Designing an antibody against the Kytococcus acetolactate synthase small subunit

The target is the acetolactate synthase small subunit from Kytococcus, possibly one domain of it: MKRHALSVTAENHPGVLTKVCGLFATRDANIQYLAAAPTLQKGVSHMTIVVRANDQFDVEDLITHVEQVPHVVAVEAIDDVDAVATELQTTADRAPRTVGSLTQRAF

The starting antibody Fv has heavy (H:) and light (L:) chains, each numbered sequentially: VH: EVQLVESGGGLVQPGGSLRLSCAASGFKLRTRTMHWVRQAPGKGLEWVSAIGTGKGITYYADSVKGRFTISRDNSKNTLYLQMNSLRAEDTAVYYCARNFAGFGPSFGTFDVWGQGTLVTVSS VL: DIQMTQSPSSLSASVGDRVTITCQASQDISNRLNWYQQKPGKAPKLLIYDATKLHTGVPSRFSGSGSGTDFTFTISSLQPEDIATYYCQQRYSLPLTFGQGTKVEIK

Computed backbone of the complex, before any changes:
């Protein structure tokens, strides 16, 4: 299993994220990380998606299909997948005060 | 191993045309936003144009809008800049540059550059 | 258009010196500021992106700080191979614009 990361820029519209995520599922690619947030441009959001997939996964084919989703403006492959995954994991670990393991009581 | 190599520069008269090429290796051009940036001799850097992935939405600096056309041929892994109605002020080294892709929005960060091709517009 | 003003336009320093270059934007650009190095006769090279982030493979003696309108680029200990012109560049809005450059020389 290998990881891939995509940078997706899209206009805000209901269903865009769902359609993009569905394209991964039909290719047996498991989403490991997903972050979506508005950009500085009004009405435009950015998504960072990290997936695990087998050796038969074709990232270029996926990009082609994601680009065709209505309201998607740009899709780019990310070279340093590990750096992006680390940033996303770091963000998740900084969530407001909760136990890091559900077996721990909070402090 | 990621490389960009520009070609097609040369001497041309005002009003003339020239097509620049940028051959990419070590990555698929279609997966990244690409730019042209120019540098007049002894001067600073000026952004010229960009082309996105997919439908290939294009962007141009006002100084070249209507005269220059950015395009690419994914089967040849090559980016182009068609320059028409050239003027003396278009004289520069033209660089192709790859847009960085990382965590979060990154449009306008240039992580790989070619070595440039000189365009001289002179009588 | 957003104007980027660098200071100084040139400087001379000794090997081992700390070098500081400033860049001022004509309006608030958040952290959307990059730094490039251009050696004579060569293409620019990305050093720092989004004000503070070191690009892969760039030596740790290079650093950046600032946000909003005022940004600083620092070489903690100048090396002979750092002779170059340094450019700041904003990516907050189109057109993408560069500072005029700062030429760094060895005494």
């Amino acid at each position: 299993m290998k990881r891939h990361a995509l940078s997706v820029t899209a206009e805000n519209h209901p269903g865009v994220l769902t359609k993009v995520c569905g394209l991964f599922a039909t290719r047996d690619a498991n989403i490991q990380y997903l972050a979506a947030a508005p950009t500085l441009q009004k009405g435009v959001s950015h998504m960072t998606i990290v997936v695990r997939a087998n050796d038969q996964f074709d990232v270029e084919d996926l990009i082609t299909h994601v680009e065709q989703v209505p309201h998607v403006v740009a899709v780019e492959a990310i070279d340093d997948v590990d750096a992006v995954a680390t940033e996303l994991q770091t963000t998740a670990d900084r969530a407001p005060r909760t136990v890091g393991s559900l077996t721990q009581r909070a402090f | 191993e990621v490389q960009l190599v520009e070609s097609g520069g040369g001497l041309v008269q005002p009003g003339g045309s020239l097509r620049l090429s940028c051959a990419a290796s070590g990555f698929k051009l279609r997966t990244r936003t690409m730019h042209w940036v120019r540098q007049a001799p002894g001067k600073g850097l000026e952004w010229v144009s960009a082309i996105g992935t997919g439908k290939g939405i294009t962007y141009y600096a006002d100084s070249v809008k209507g005269r220059f056309t950015i395009s690419r041929d994914n089967s040849k892994n090559t980016l182009y800049l068609q320059m028409n109605s050239l003027r003396a002020e278009d004289t520069a080294v033209y660089y192709c540059a790859r847009n960085f892709a990382g965590f979060g929005p990154s449009f306008g960060t240039f992580d790989v550059w070619g070595q440039g091709t000189l365009v001289t517009v002179s009588s | 258009d957003i104007q980027m003003t660098q200071s100084p336009s040139s400087l001379s320093a000794s090997v081992g010196d700390r070098v500081t270059i400033t860049c001022q934007a004509s309006q608030d650009i958040s952290n959307r500021l990059n730094w490039y190095q251009q050696k004579p006769g060569k293409a620019p090279k990305l050093l720092i992106y989004d004000a503070t982030k070191l690009h892969t493979g760039v030596p740790s003696r290079f650093s950046g700080s600032g946000s909003g309108t005022d940004f600083t680029f620092t070489i903690s200990s100048l090396q002979p191979e750092d002779i170059a012109t340094y450019y700041c560049q904003q990516r907050y809005s189109l057109p993408l614009t560069f500072g005029q450059g700062t030429k760094v020389e060895i005494k």

All structures and binding effects here are computed predictions, not experimental findings.

Which way does predicted binding move with F to T at position H:100 and P to G at H:105? Sharply downward, so the starting design remains the baseline. In CDR-H3, H:F100 grazes target E76 and H:P105 rests against target H46 (unprefixed residues are always the target's). The variant has no reliable pose. Trading rigid proline for flexible glycine may loosen the loop, though either swap could be responsible.

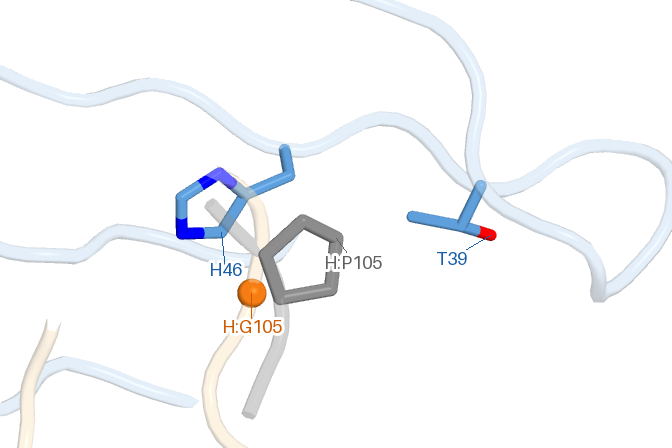
P to G at H:105 beside target T39 and H46, with old side chains gray, new ones orange and target residues blue. Dashes in these pictures mark polar contacts in a single prediction; some don't hold up in repeat predictions, and the text doesn't count them.

How do T to L at H:53, N to D at H:99 and G to L at H:104 rate together? Very harmful, most likely, with no dependable pose predicted. In the baseline, H:T53 hydrogen-bonds to the V75 backbone, H:N99 brushes E76, and the H:G104 backbone bonds to T48. Leucine lacks threonine's hydroxyl, aspartate brings negative charge near E76, and a side chain at H:104 may crowd the target's strand.

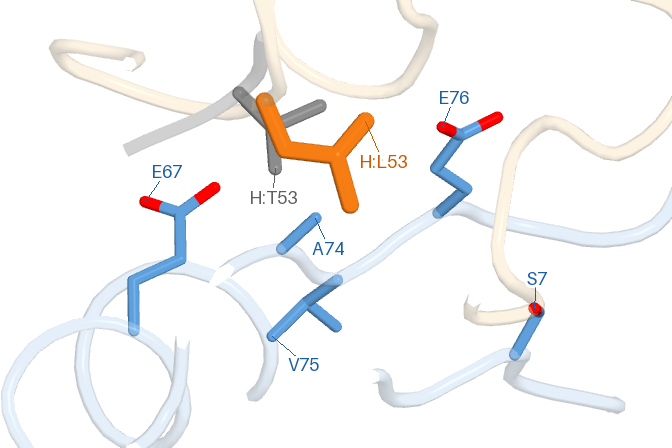
T to L at H:53, overlaid on the earlier pose, with target S7, E67, A74, V75 and E76.

Is the predicted effect of T to F at H:31, K to R at H:55 and P to A at H:105 positive, negative or null? Strongly positive, and all three enter the baseline. In CDR-H1, H:F31 keeps threonine's contact with I63 and backbone bond to A77, while also packing against E60 and A77. H:A105 still touches H46, and neither residue at H:55 makes steady contact. Elsewhere, H:T53 stops packing against V75, and an unfavorable approach of H:D111 to D79 disappears. The ring's broader coverage is a plausible, though unisolated, contributor.

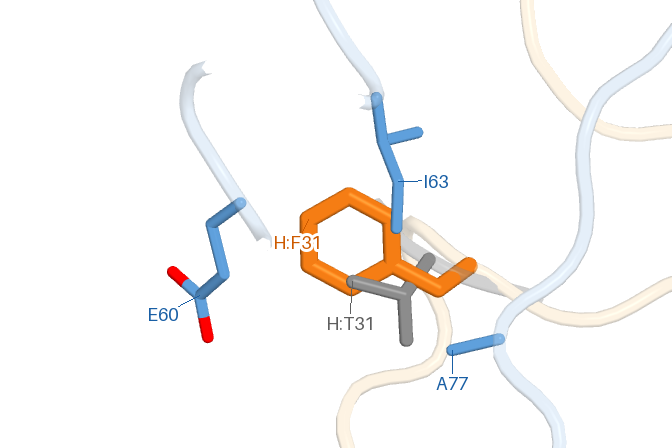
T to F at H:31 with target E60, I63 and A77.

Do R to H at H:30 and T to F at H:53 hurt predicted binding? Yes, badly, and the model cannot place the variant confidently. H:R30 normally hydrogen-bonds to T64 and forms a salt bridge with E67 on a target helix. Histidine is shorter and mostly uncharged, while phenylalanine cannot reproduce threonine's side-chain bond to V75.

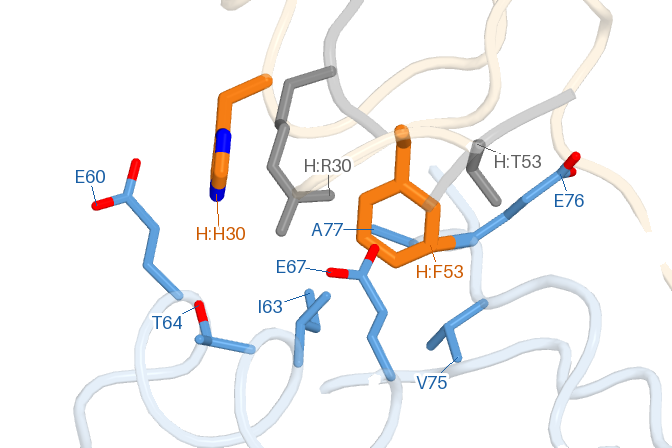
R to H at H:30 and T to F at H:53 with target E60, I63, T64, E67, V75, E76 and A77.

Are R to Y at H:30 and G to R at H:104 an upgrade over the baseline? No, they are a large predicted downgrade, without a trustworthy pose. Tyrosine cannot pair charges with E67, and arginine adds bulk where the glycine backbone meets T48. Either could disrupt docking.

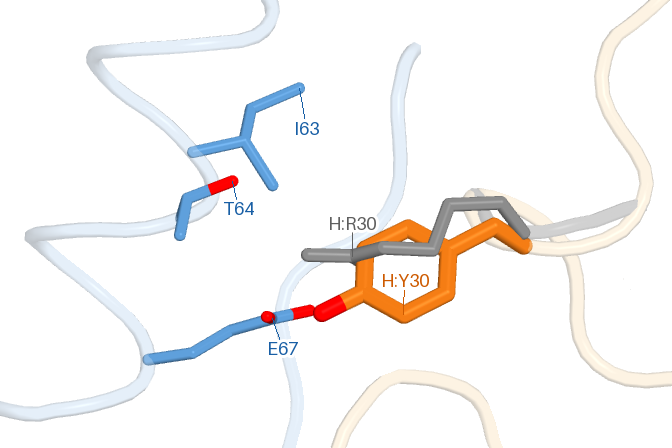
R to Y at H:30, overlaid on the earlier pose, with target I63, T64 and E67.

Do K to F at H:28 and R to Y at L:32 give a stronger binder, a weaker one or no change? A much weaker one is predicted, with no settled pose. H:K28 lies against E60 and forms a salt bridge that phenylalanine cannot make. L:R32 packs against L40 in a target loop, where a stiff ring may fit less easily than a flexible chain.

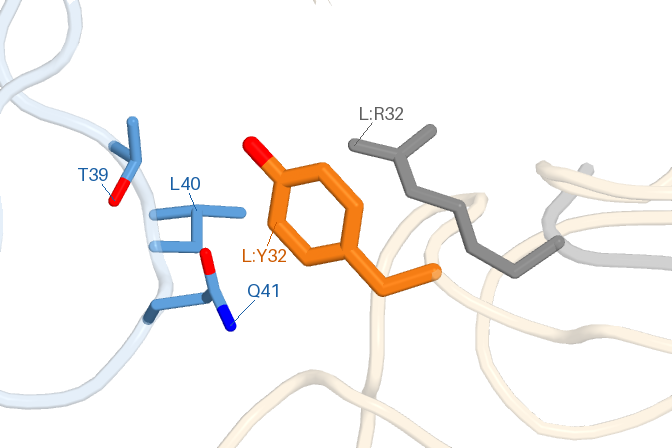
R to Y at L:32 with target T39, L40 and Q41.

Where does predicted binding go with K to R at H:28, G to D at H:104 and Y to S at L:92? Steeply down. H:R28 keeps the E60 salt bridge but loses the packing. H:D104 gives up the T48 bond and only skims H46, while little serine loses tyrosine's contact with L40. New hydrogen bonds from H:R55 to the V72 backbone and from the H:F103 backbone to T48 apparently cannot compensate.

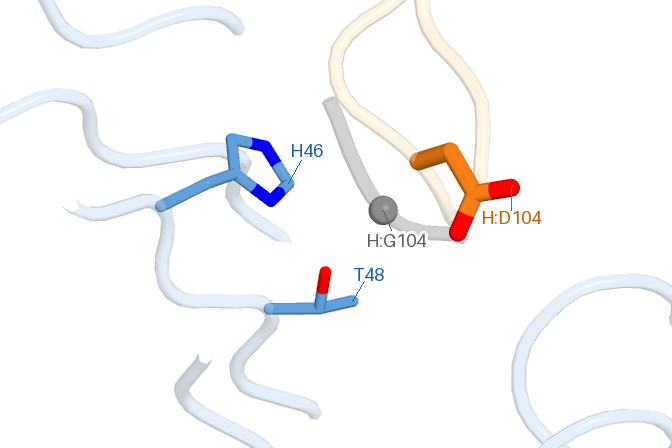
G to D at H:104 with target H46 and T48.

How should F to V at H:103 and S to H at H:106 be rated? Beneficial, most likely, and both join the baseline. Phenylalanine contacts A35, T48, E87 and L88, whereas valine sits against helix residues V84, E87 and L88. The H:G104 backbone gains a bond to H46, so the smaller neighbor may let the loop settle against the strand. H:106 has no steady contact either way, but an indirect contribution remains possible.

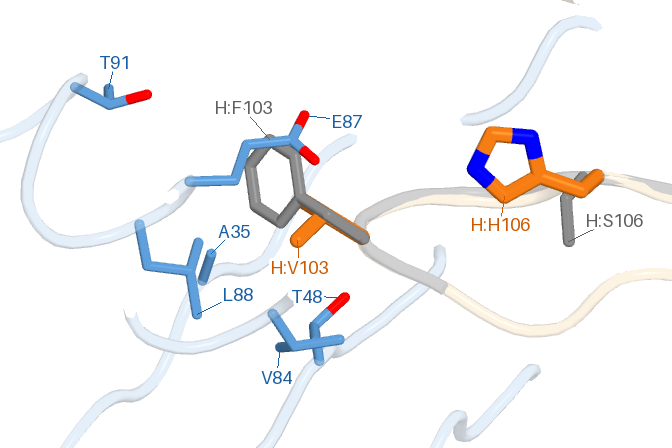
F to V at H:103 and S to H at H:106 with target A35, T48, V84, E87, L88 and T91.

What is the effect on predicted affinity of R to F at H:98, G to D at H:104 and Y to L at L:92? Strongly negative, and no reliable pose emerges. Phenylalanine cannot replace the salt bridge from H:R98 to D79. Aspartate puts bulk and charge where glycine bonds to H46 and T48, and leucine reshapes a contact with L40. Their separate costs are unknown.

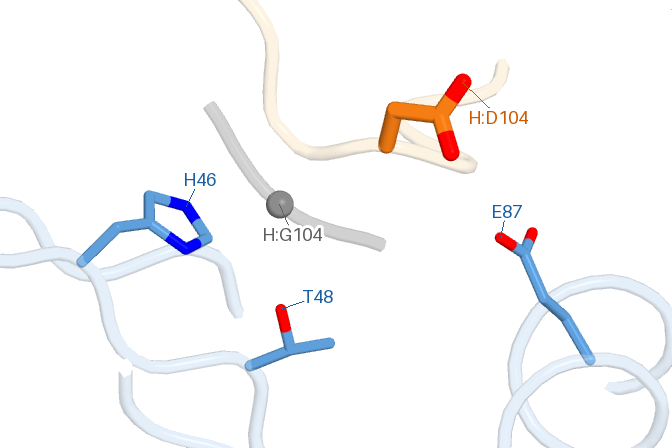
G to D at H:104, overlaid on the earlier pose, with target H46, T48 and E87.

Do R to Y at H:30 and V to G at H:103 damage predicted binding? Yes, severely, leaving the pose uncertain. Arginine's pairing with E67 is again removed, and glycine has no side chain to lay against V84, E87 and L88. The earlier gain with valine is therefore no general case for shrinking H:103.

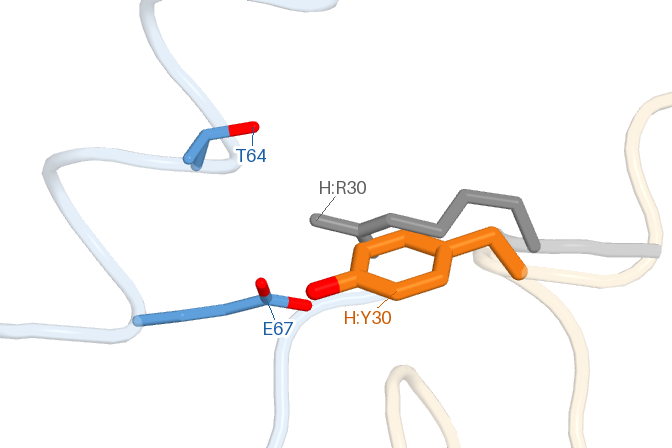
R to Y at H:30, overlaid on the earlier pose, with target T64 and E67.

Do F to T at H:31 and A to I at H:105 improve on the baseline? No, the prediction is a major downgrade. Threonine retains I63 and A77 but no longer reaches E60. Isoleucine touches T39 as well as H46, yet the H:G104 bond to T48, the L:R32 contact with L40 and a salt bridge from L:K53 to E87 all vanish. H:D111 also nears D79 again. Extra bulk at H:105 may be displacing its neighbors, though the reversal at H:31 could matter too.

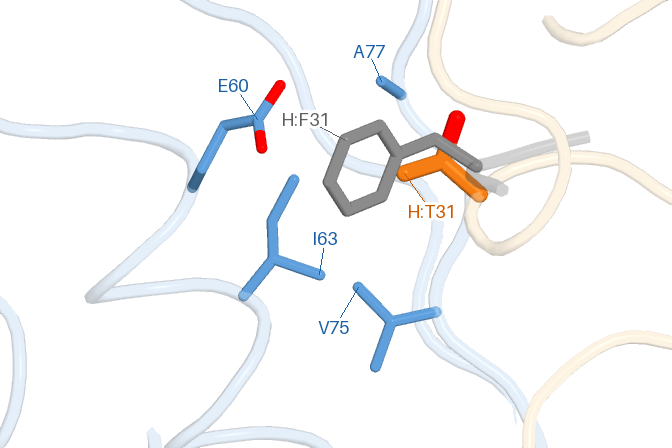
F to T at H:31 with target E60, I63, V75 and A77.

Stronger, weaker or unchanged: where do G to Q at H:104 and R to L at L:32 belong? Much weaker, by prediction. Leucine still packs against L40, but glutamine loses both of glycine's backbone bonds and barely reaches H46 and T48. The H:V103 backbone takes over those bonds, suggesting that the loop rearranges to accommodate the new side chain.

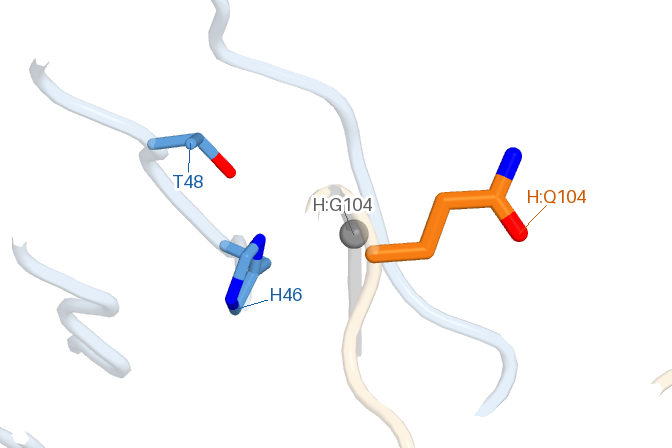
G to Q at H:104 with target H46 and T48.

In which direction do L to I at H:29 and G to L at H:52 move predicted binding? Upward, and both are carried into the baseline. H:29 makes no steady target contact before or after. In CDR-H2, leucine reaches A74 on a target strand, which glycine left untouched. This added nonpolar packing may explain the gain, although the step does not separate the swaps.

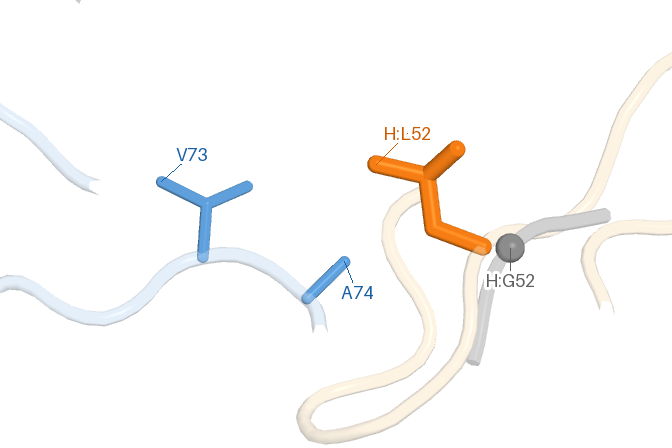
G to L at H:52 with target V73 and A74.

How do R to N at H:32 and T to L at L:56 rate? Harmful, most likely. Short, neutral asparagine loses the D79 salt bridge and only grazes E76 and A77, while L:56 loses a faint contact with D80. H:F31 picks up packing against A77, but H:A101 slips off I78. The missing charge pair seems the likeliest cost.

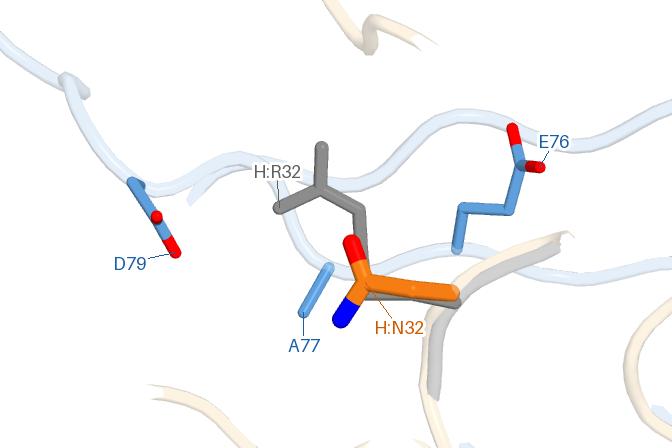
R to N at H:32 with target E76, A77 and D79.

Is the modelled effect of A to G at H:101, G to D at H:102 and G to L at H:104 positive, negative or null? Heavily negative, with no credible pose. The first swap removes the methyl group resting on I78. The second puts a charge where glycine skims T48, I78 and V84, a largely nonpolar setting. The third again adds bulk beside H46 and T48.

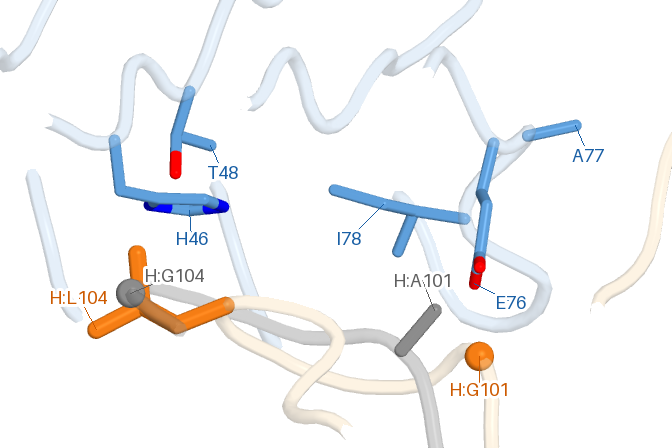
A to G at H:101 and G to L at H:104 with target H46, T48, E76, A77 and I78.

Do R to Y at H:98 and V to Y at H:103 hurt predicted binding? Yes, greatly, and the pose shifts. H:Y98 offers D79 a hydrogen bond in place of a salt bridge, and H:Y103 merely brushes A83 and E87 instead of packing against the helix. H:F100 gains contacts with D79 and D80, but the bonds from H:R30 to T64 and H:G54 to E67 go, as does H:A101's contact with I78. The changes thus reach well beyond the swapped residues.

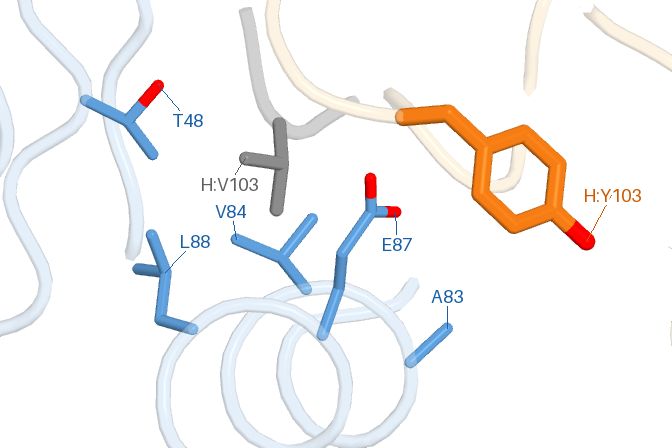
V to Y at H:103 with target T48, A83, V84, E87 and L88.

The best design overall carries H:I29, H:F31, H:L52, H:R55, H:V103, H:A105 and H:H106, with the light chain unchanged. It has a confidently modelled interface and is predicted to bind far better than the start: VH: EVQLVESGGGLVQPGGSLRLSCAASGFKIRFRTMHWVRQAPGKGLEWVSAILTGRGITYYADSVKGRFTISRDNSKNTLYLQMNSLRAEDTAVYYCARNFAGVGAHFGTFDVWGQGTLVTVSS VL: DIQMTQSPSSLSASVGDRVTITCQASQDISNRLNWYQQKPGKAPKLLIYDATKLHTGVPSRFSGSGSGTDFTFTISSLQPEDIATYYCQQRYSLPLTFGQGTKVEIK

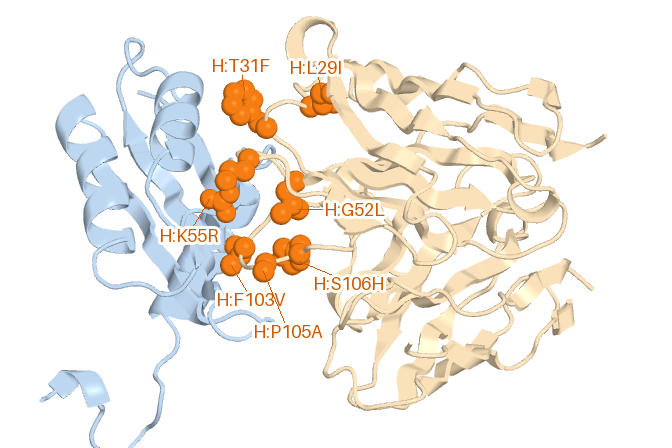
The final complex, with the target pale blue, the binder pale orange and side chains that differ from the start as orange spheres.

The predictions favor positive side chains facing the target's acidic residues: H:K28 at E60, H:R30 at E67, H:R32 and H:R98 at D79, and L:K53 at E87. Along the strand from A74 to A77, they favor nonpolar H:L52, hydrogen-bonding threonines at H:53 and H:33, and aromatic H:F31, which also covers E60 and I63. L:R32 and L:Y92 supply packing against L40.

In CDR-H3, they favor compact residues: alanine at H:101 against I78, valine at H:103 against the helix, glycine at H:104 bonding to H46 and T48, and alanine at H:105. They argue against neutralizing the salt bridges, enlarging H:53, using glycine or tyrosine at H:103, or using glycine or isoleucine at H:105. Above all, they disfavor a side chain at H:104, where every replacement tried accompanies a large predicted loss. Because swaps always come in groups, each of these preferences is an inference.